User: The target is the chemotaxis protein CheW from Ectothiorhodospira. How does my starting nanobody sit on it?

Target: MNLVKSHDTHQESGEDNADALSQYLSFQIKGESYAIGILSIREIIQYGRVTSVPMMPDFIHGVINLRGAVVPVIDLARRFGKSATQINRRTCVVLIELPNEGGENETQLLGLLVDTVNEVVDIPPEAVLPPPAFGSRIRSDFILGMGKLADDFIIVLNVPRILSRGDMEWVNQLDHSALKADAN

Nanobody: QVQLVESGGGLVQAGGSLRLSCAASGATFSDLSFTWFRQAPGKEREFVAAVSSDGGFTTYLPSVKGRFTISRDNAKNTVYLQMSSLKPEDTAVYYCGGNEYGSISLGPNPDYWGQGTQVTVSS

The two are predicted to dock like this:
């Protein structure tokens, strides 16, 4: 009983988050690698039971119940205009926190369905280069930048831009409806 | 409720090895995922390595990848961090963090913390 769950993080120095600002989770969508800054990531969950919700855009895979919270799950492959993610034992849901509309203290949890999670990589801010003007494999507004690795580049996603404001309104309505539909 | 107890820290010369242990009790061990964090003087706690509840996913801080190995032994209710090729910059207090429901925390916000064990790497 000497365990205490800590939820208060002290941030006194100006460099207390510097290493985390350079760290990204690498994952794959249809054989291509993408990255999201780890400060946006709350959890990684192995794919499990997901409740389908009818009449949603095809990039909305469904919802999951995470410790009582309803979390919408976005199929990133579909959002990128590709075929649906094929579910297997490596499939993961990467949980991210986004600021709520209006910028209050409220945050929105979203799950990103990905083919597999690779590793955490270090990409200093100066190694995140501007997105290419042409030749992007996905919409350019989804791209925060190109992360330079030793011998390669990785697409760093602009997580807030993956869903539009209208998409977020649909997601908020889903939160209430899906819980009612799934309640035995 | 859930207890996490780290052991295995100590003083070691650069290039040396240590194995940290995190013994867990008070919950079904196979339902927990585990993350090792470390905190160097004057720094925030940082993610070092994580292992999922079913053992199928592991991930590492880039600066320790290839030198550190996280593993779990469900029969002993213990998580290990095997540390090799240690460097002075690995000097820190190492903490075991645990999460219920099989999720892995990459930030310093797991459901449960151990008390930490000091690792000191001399040059």
């Amino acid at each position: 009983m000497n365990l205490v769950k800590s939820h208060d993080t002290h941030q006194e120095s100006g460099e207390d988050n510097a290493d985390a600002l350079s760290q990204y989770l690498s994952f794959q969508i249809k054989g291509e690698s993408y990255a999201i800054g780890i400060l946006s990531i709350r959890e990684i969950i192995q794919y499990g039971r997901v409740t389908s919700v009818p009449m949603m855009p095809d990039f909305i895979h469904g919802v999951i119940n995470l410790r009582g919270a309803v979390v919408p799950v976005i199929d990133l492959a579909r959002r990128f205009g590709k075929s649906a993610t094929q579910i297997n034992r490596r499939t993961c849901v990467v949980l991210i926190e986004l600021p709520n509309e209006g910028g209050e203290n409220e945050t929105q949890l979203l799950g990103l369905l990905v083919d597999t999670v690779n590793e955490v990589v270090d990409i200093p801010p100066e190694a995140v280069l501007p997105p290419p003007a042409f030749g992007s494999r996905i919409r350019s507004d989804f791209i925060l930048g190109m992360g330079k690795l030793a011998d390669d580049f990785i697409i760093v996603l602009n997580v807030p831009r993956i869903l539009s404001r209208g998409d977020m309104e649909w997601v908020n309505q889903l939160d209430h409806s899906a819980l009612k539909a799934d309640a035995n | 409720q859930v207890q996490l107890v780290e052991s295995g820290g100590g003083l070691v010369q650069a290039g040396g090895s240590l194995r940290l242990s995190c013994a867990a009790s008070g919950a079904t061990f196979s339902d927990l995922s585990f993350t090792w964090f470390r905190q160097a003087p004057g720094k925030e706690r940082e993610f070092v390595a994580a292992v999922s509840s079913d053992g199928g996913f592991t991930t590492y801080l880039p600066s320790v990848k290839g030198r550190f190995t996280i593993s779990r032994d469900n029969a002993k209710n213990t998580v290990y961090l095997q540390m090799s090729s240690l460097k002075p910059e690995d000097t820190a207090v190492y903490y075991c963090g645990g999460n219920e429901y099989g999720s892995i925390s990459l930030g310093p916000n797991p459901d449960y913390w151990g008390q930490g064990t000091q690792v000191t790497v001399s040059s």

Expert: Its CDR3 lies along a target strand: Ile104 pairs backbones with target Ile44, Leu106 rests against that residue, and Ser103 hydrogen-bonds to target Glu43. In CDR2, Phe57 covers target Ile44 and Val117. From the framework, Pro62 meets target Val120 through Asp122, and Lys65 forms a salt bridge with target Glu119.

Numbering is sequential along each chain, and residues belong to the nanobody unless marked as the target's. All structures and binding effects here are computed, and none has been measured.

User: Is the I104F, P110T mutant predicted to strengthen or weaken binding?

Expert: It is predicted to weaken it, so the starting design remains the template. No reliable pose emerges. Ile104 provides the strand pairing, while Pro110 has no lasting contact. A bulky ring might disturb that pairing, or losing proline might loosen CDR3.

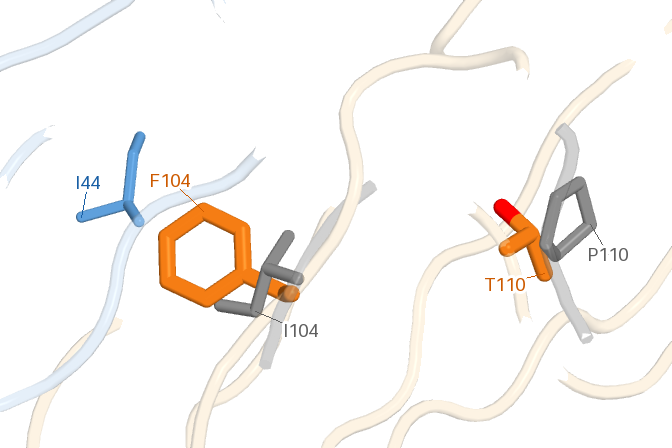
I104F and P110T near target Ile44, with old side chains gray, new ones orange and target residues blue. Throughout, dashed lines are the polar contacts of just the one model drawn; the discussion ignores those that don't recur across predictions.

User: Does D111Y cost us anything in binding?

Expert: No, it brings a large predicted gain and becomes the template. Asp111 in CDR3 has no stable partner, whereas tyrosine lies against target Arg67, as aromatic rings often do with arginine. The backbone pairing also extends, joining Gly102 to target Gln46 and Leu106 to target Arg42, which Asn109 now contacts too.

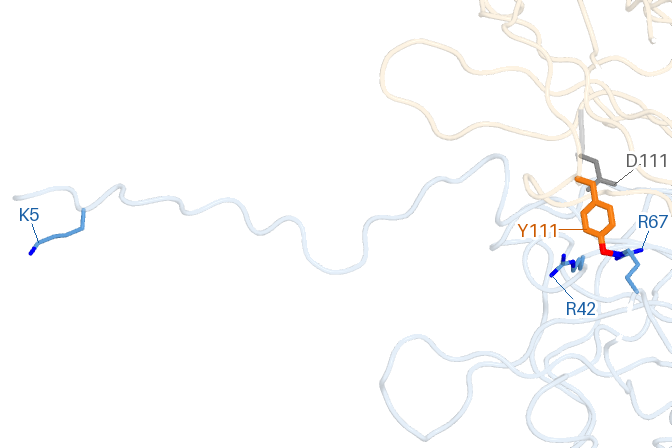
D111Y with target Arg42 and Arg67.

User: Would ordering L106I with N109S give me a better binder?

Expert: No, a far worse one is predicted, with no dependable pose. Leu106 touches target Ile38 and Ile44 and bonds to the backbone of target Arg42, against which Asn109 rests. Changing both may unsettle this end of the loop.

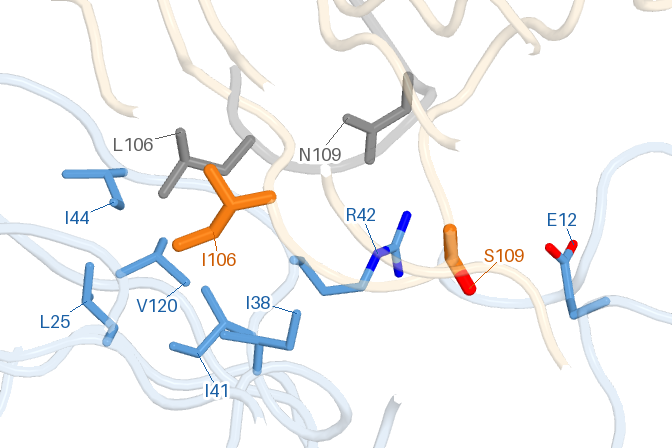
L106I and N109S among target Ile38, Ile41, Arg42 and Ile44.

User: Should G107A with Y111D strengthen or weaken binding?

Expert: The prediction is weaker binding. Ala107, like glycine, only grazes target Ile41 and Arg42. Asp111 makes a salt bridge with target Arg67, but Leu106 and Asn109 lose their hold on target Arg42. Charge pairing here seems a poor substitute for the ring's packing.

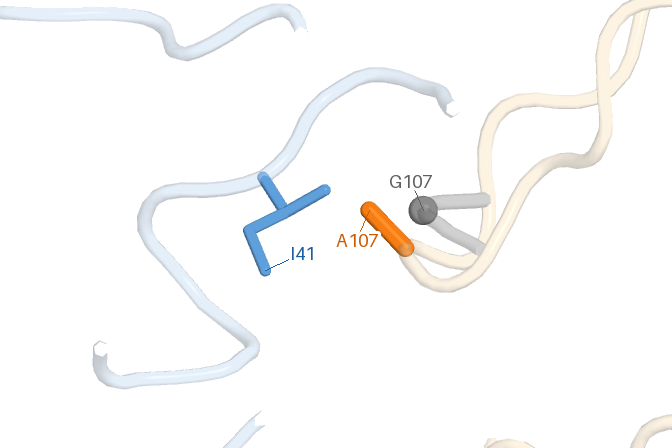
G107A beside target Ile41.

User: Does L106I alone cost us anything?

Expert: Yes, predicted binding drops. Isoleucine reaches more of the hydrophobic patch, adding target Leu25 and Ile41, but the nanobody shifts and the backbone bonds to target Arg42 and Gln46 disappear. The extra nonpolar contact apparently cannot repay the lost pairing.

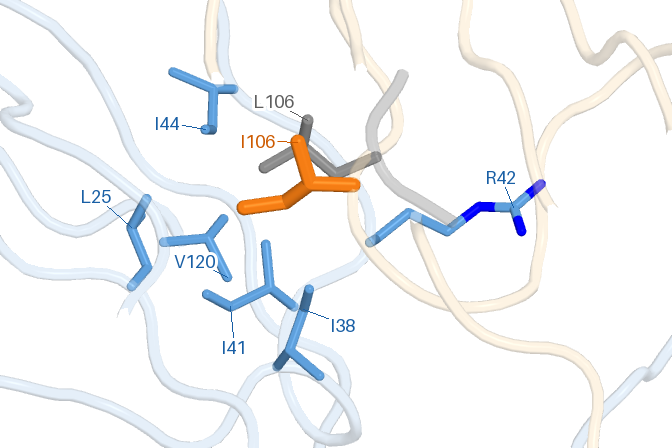
L106I among target Leu25, Ile38, Ile41 and Ile44.

User: Would N109D give me a better binder than I have now?

Expert: No, it is expected to be worse. Asn109 leans on target Arg42, while aspartate hardly reaches it. An opposite charge nearby does not guarantee a salt bridge.

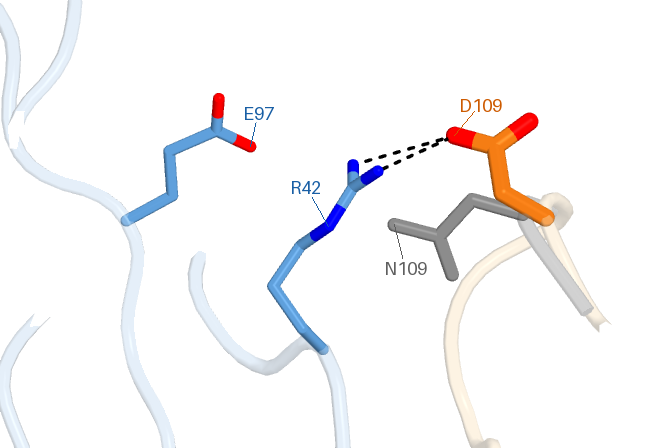
N109D with target Arg42 and Glu97.

User: Is L106I with G107A predicted to strengthen or weaken binding?

Expert: To strengthen it, by prediction, and both mutations join the template. Ile106 nestles against target Ile38, Ile41 and Ile44 while keeping the backbone bond to target Arg42. Ala107 now packs against that arginine and bonds to its backbone, and Thr59 bonds to the backbone of target Val120. Since L106I alone fares worse, alanine probably steadies a loop shape that accommodates the branched isoleucine.

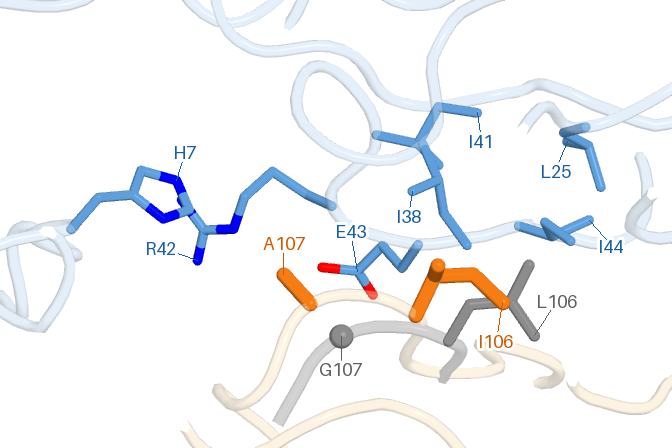
L106I and G107A with target Ile38, Ile41, Arg42 and Ile44.

User: Is there a cost to G102K with I106Y?

Expert: Yes, a large predicted loss, and the mutant finds no convincing placement. Both positions pair with the target's backbone in the template. Tyrosine may overfill the isoleucine patch, or lysine may fit poorly by target Gln46, but their effects cannot be separated.

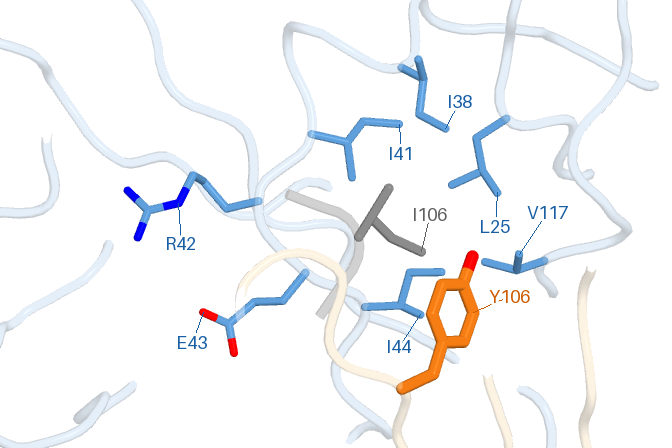
I106Y overlaid on the template's pose, with target Ile38, Ile41 and Ile44.

User: Would ordering N109L get me a better binder?

Expert: No, it is modelled as far worse. Leucine gives up asparagine's contact with target Arg42, Ala107 loses its backbone bond there, and Phe57 leaves target Ile44. A purely nonpolar side chain seems ill suited beside this arginine.

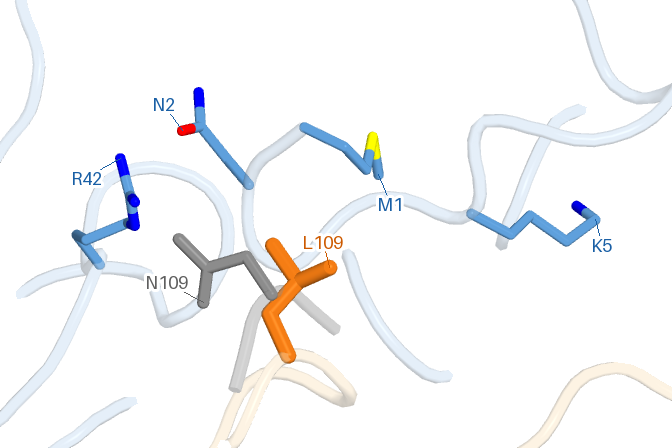
N109L with target Lys5 and Arg42.

User: Do D54N and Y111S together strengthen or weaken binding?

Expert: They are predicted to weaken it greatly. Position 54 in CDR2 stays peripheral, brushing target Gln46 and now Arg89. Serine loses tyrosine's contact with target Arg67, and Phe57 slips off target Ile44. The shortened side chain at 111 is a plausible cause, though it is not isolated.

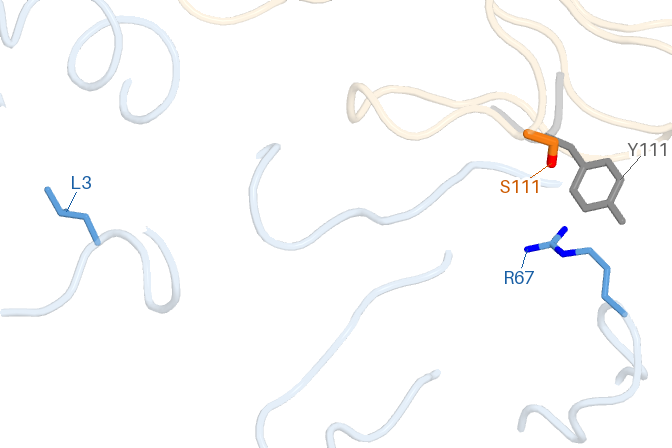
Y111S with target Leu3 and Arg67.

User: Does G102N with N109S cost us anything?

Expert: No, predicted binding improves, and the template takes both. Asn102 keeps glycine's backbone pairing with target Gln46 and adds a side-chain hydrogen bond to that backbone. Ser109 only skims target Arg42, and Thr59 loses its bond to target Val120. The new bond may outweigh those losses, but neither mutation can be credited alone.

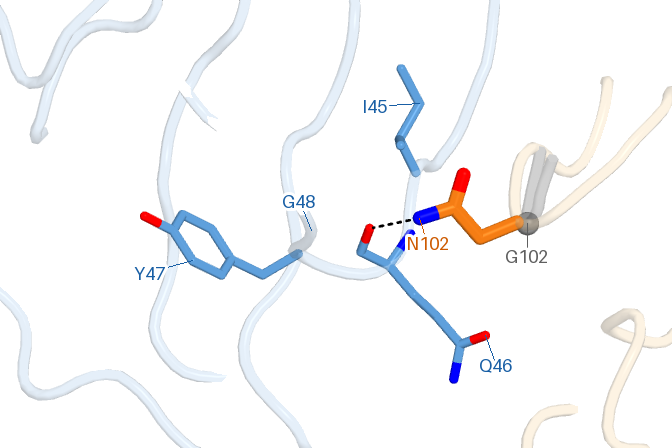
G102N along target Ile45, Gln46 and Tyr47.

User: Would P108L be a better binder to order?

Expert: No, the prediction is much worse. Neither residue holds the target, yet the nanobody moves, and Ile106 and Ala107 lose their backbone bonds to target Arg42. Proline's rigidity probably keeps those neighbours aligned.

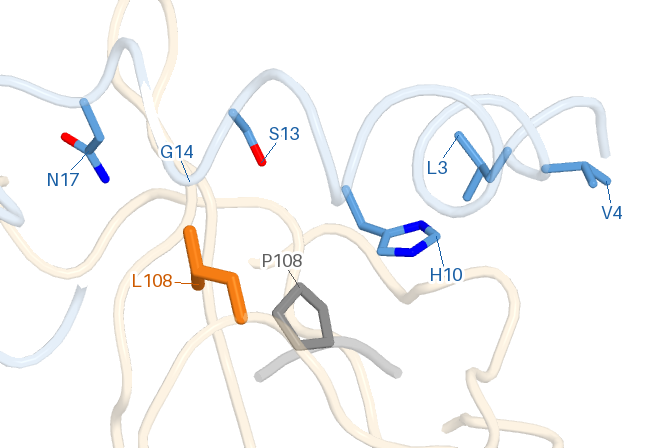
P108L with target His10, Ser13 and Gly14.

User: Is N99F expected to strengthen or weaken binding?

Expert: It is expected to weaken it sharply, leaving no trustworthy pose. Asn99 makes only glancing contact with target Glu43, so the contacts do not explain the loss. A large ring may crowd the base of CDR3.

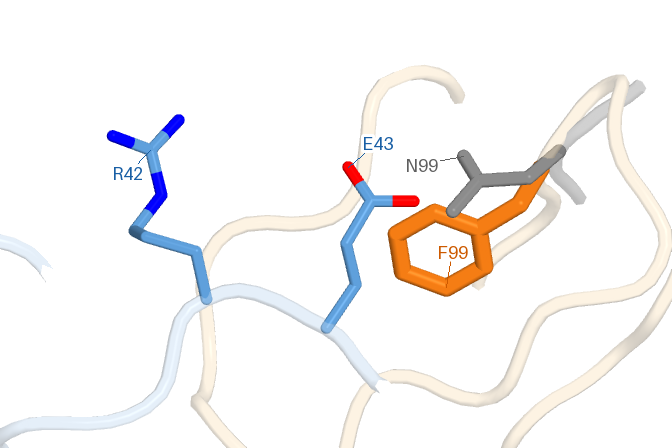
N99F near target Arg42 and Glu43.

User: Do we give up anything with N102Y and A107V?

Expert: Yes, a great deal of predicted binding, and the placement becomes uncertain. Asn102 and Ala107 secure opposite ends of the paired stretch, at target Gln46 and Arg42. Added bulk at either could pry the backbones apart.

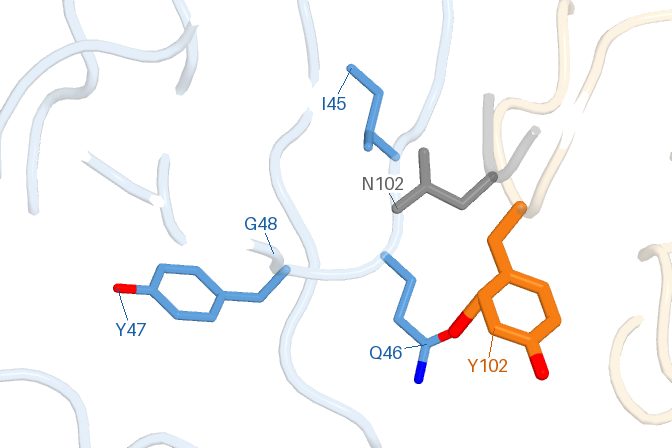
N102Y along target Ile45, Gln46 and Tyr47.

User: Would ordering Y111L give me a better binder?

Expert: Yes, a better one is predicted, and it becomes the template. Leucine loses tyrosine's hydrogen bond to target Arg67 but still rests against it, and Glu100 now forms a salt bridge with that arginine. The smaller side chain may make room for the glutamate, offsetting Phe57's lost contact with target Ile44.

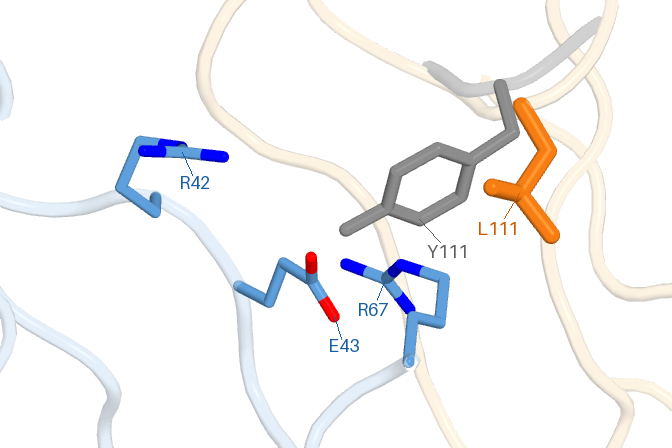
Y111L with target Arg42, Glu43 and Arg67.

User: Does F57L with A107G strengthen or weaken binding?

Expert: Computed binding is far weaker. Leu57 loses the ring's contact with target Val117 and merely brushes target Ile44 and Gln46. Gly107 bonds to the backbone at target Ile41 and Arg42 but lacks alanine's packing. Both mutations remove nonpolar surface, so either could be responsible.

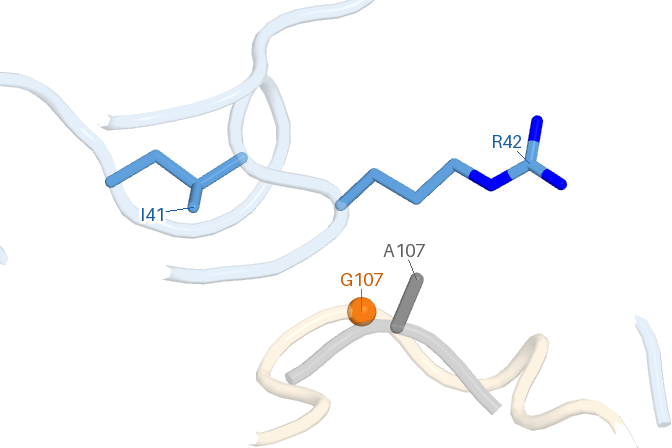
A107G beside target Ile41 and Arg42.

User: Does I106R cost us anything?

Expert: Yes, predicted binding falls steeply, and no credible pose remains. Ile106 sits among target Ile38, Ile41 and Ile44, where burying a long, charged side chain would likely be costly.

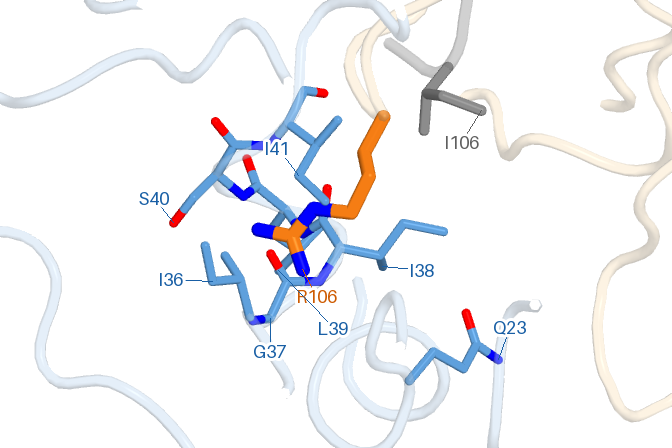
I106R overlaid on the template's pose, with target Ile38, Leu39 and Ile41.

User: Which design comes out best overall?

Expert: The one carrying G102N, L106I, G107A, N109S and D111L relative to the start. It is predicted to bind far better than the starting design, with a confidently modelled interface.

Its sequence is: QVQLVESGGGLVQAGGSLRLSCAASGATFSDLSFTWFRQAPGKEREFVAAVSSDGGFTTYLPSVKGRFTISRDNAKNTVYLQMSSLKPEDTAVYYCGGNEYNSISIAPSPLYWGQGTQVTVSS

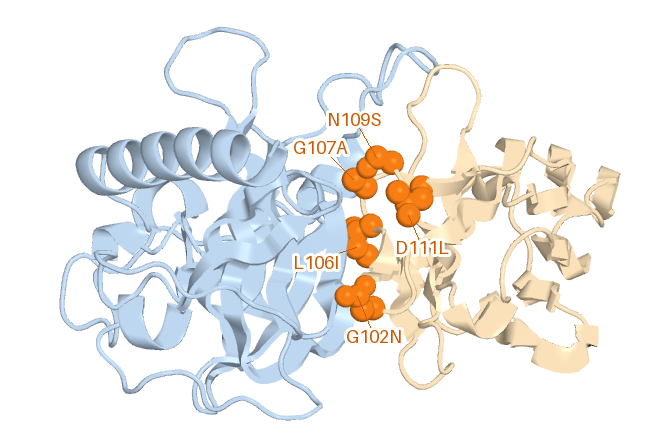
The whole complex, with the target pale blue, the nanobody pale orange and the mutated side chains as orange spheres.

User: What does this target want from a binder?

Expert: The predictions favor a CDR3 whose backbone pairs with the target strand from Arg42 to Gln46, through nanobody positions 102, 104, 106 and 107. They favor isoleucine at 106 on the hydrophobic patch when alanine is at 107, with proline kept at 108. Small polar residues suit 102, 103 and 109, and in the best design Ser109 hydrogen-bonds to target Arg42. At 111, leucine or tyrosine supplies packing against target Arg67, with leucine accompanied by the Glu100 salt bridge. Phe57, Pro62 and Lys65 hold the target's Val117 to Asp122 strand.

The predictions disfavor arginine at 106, a ring at 99, and leucine or aspartate at 109. Paired mutations also caution against aromatics at 102, 104 and 106 and short side chains at 111. Above all, they argue against adding side-chain contact at the expense of backbone pairing.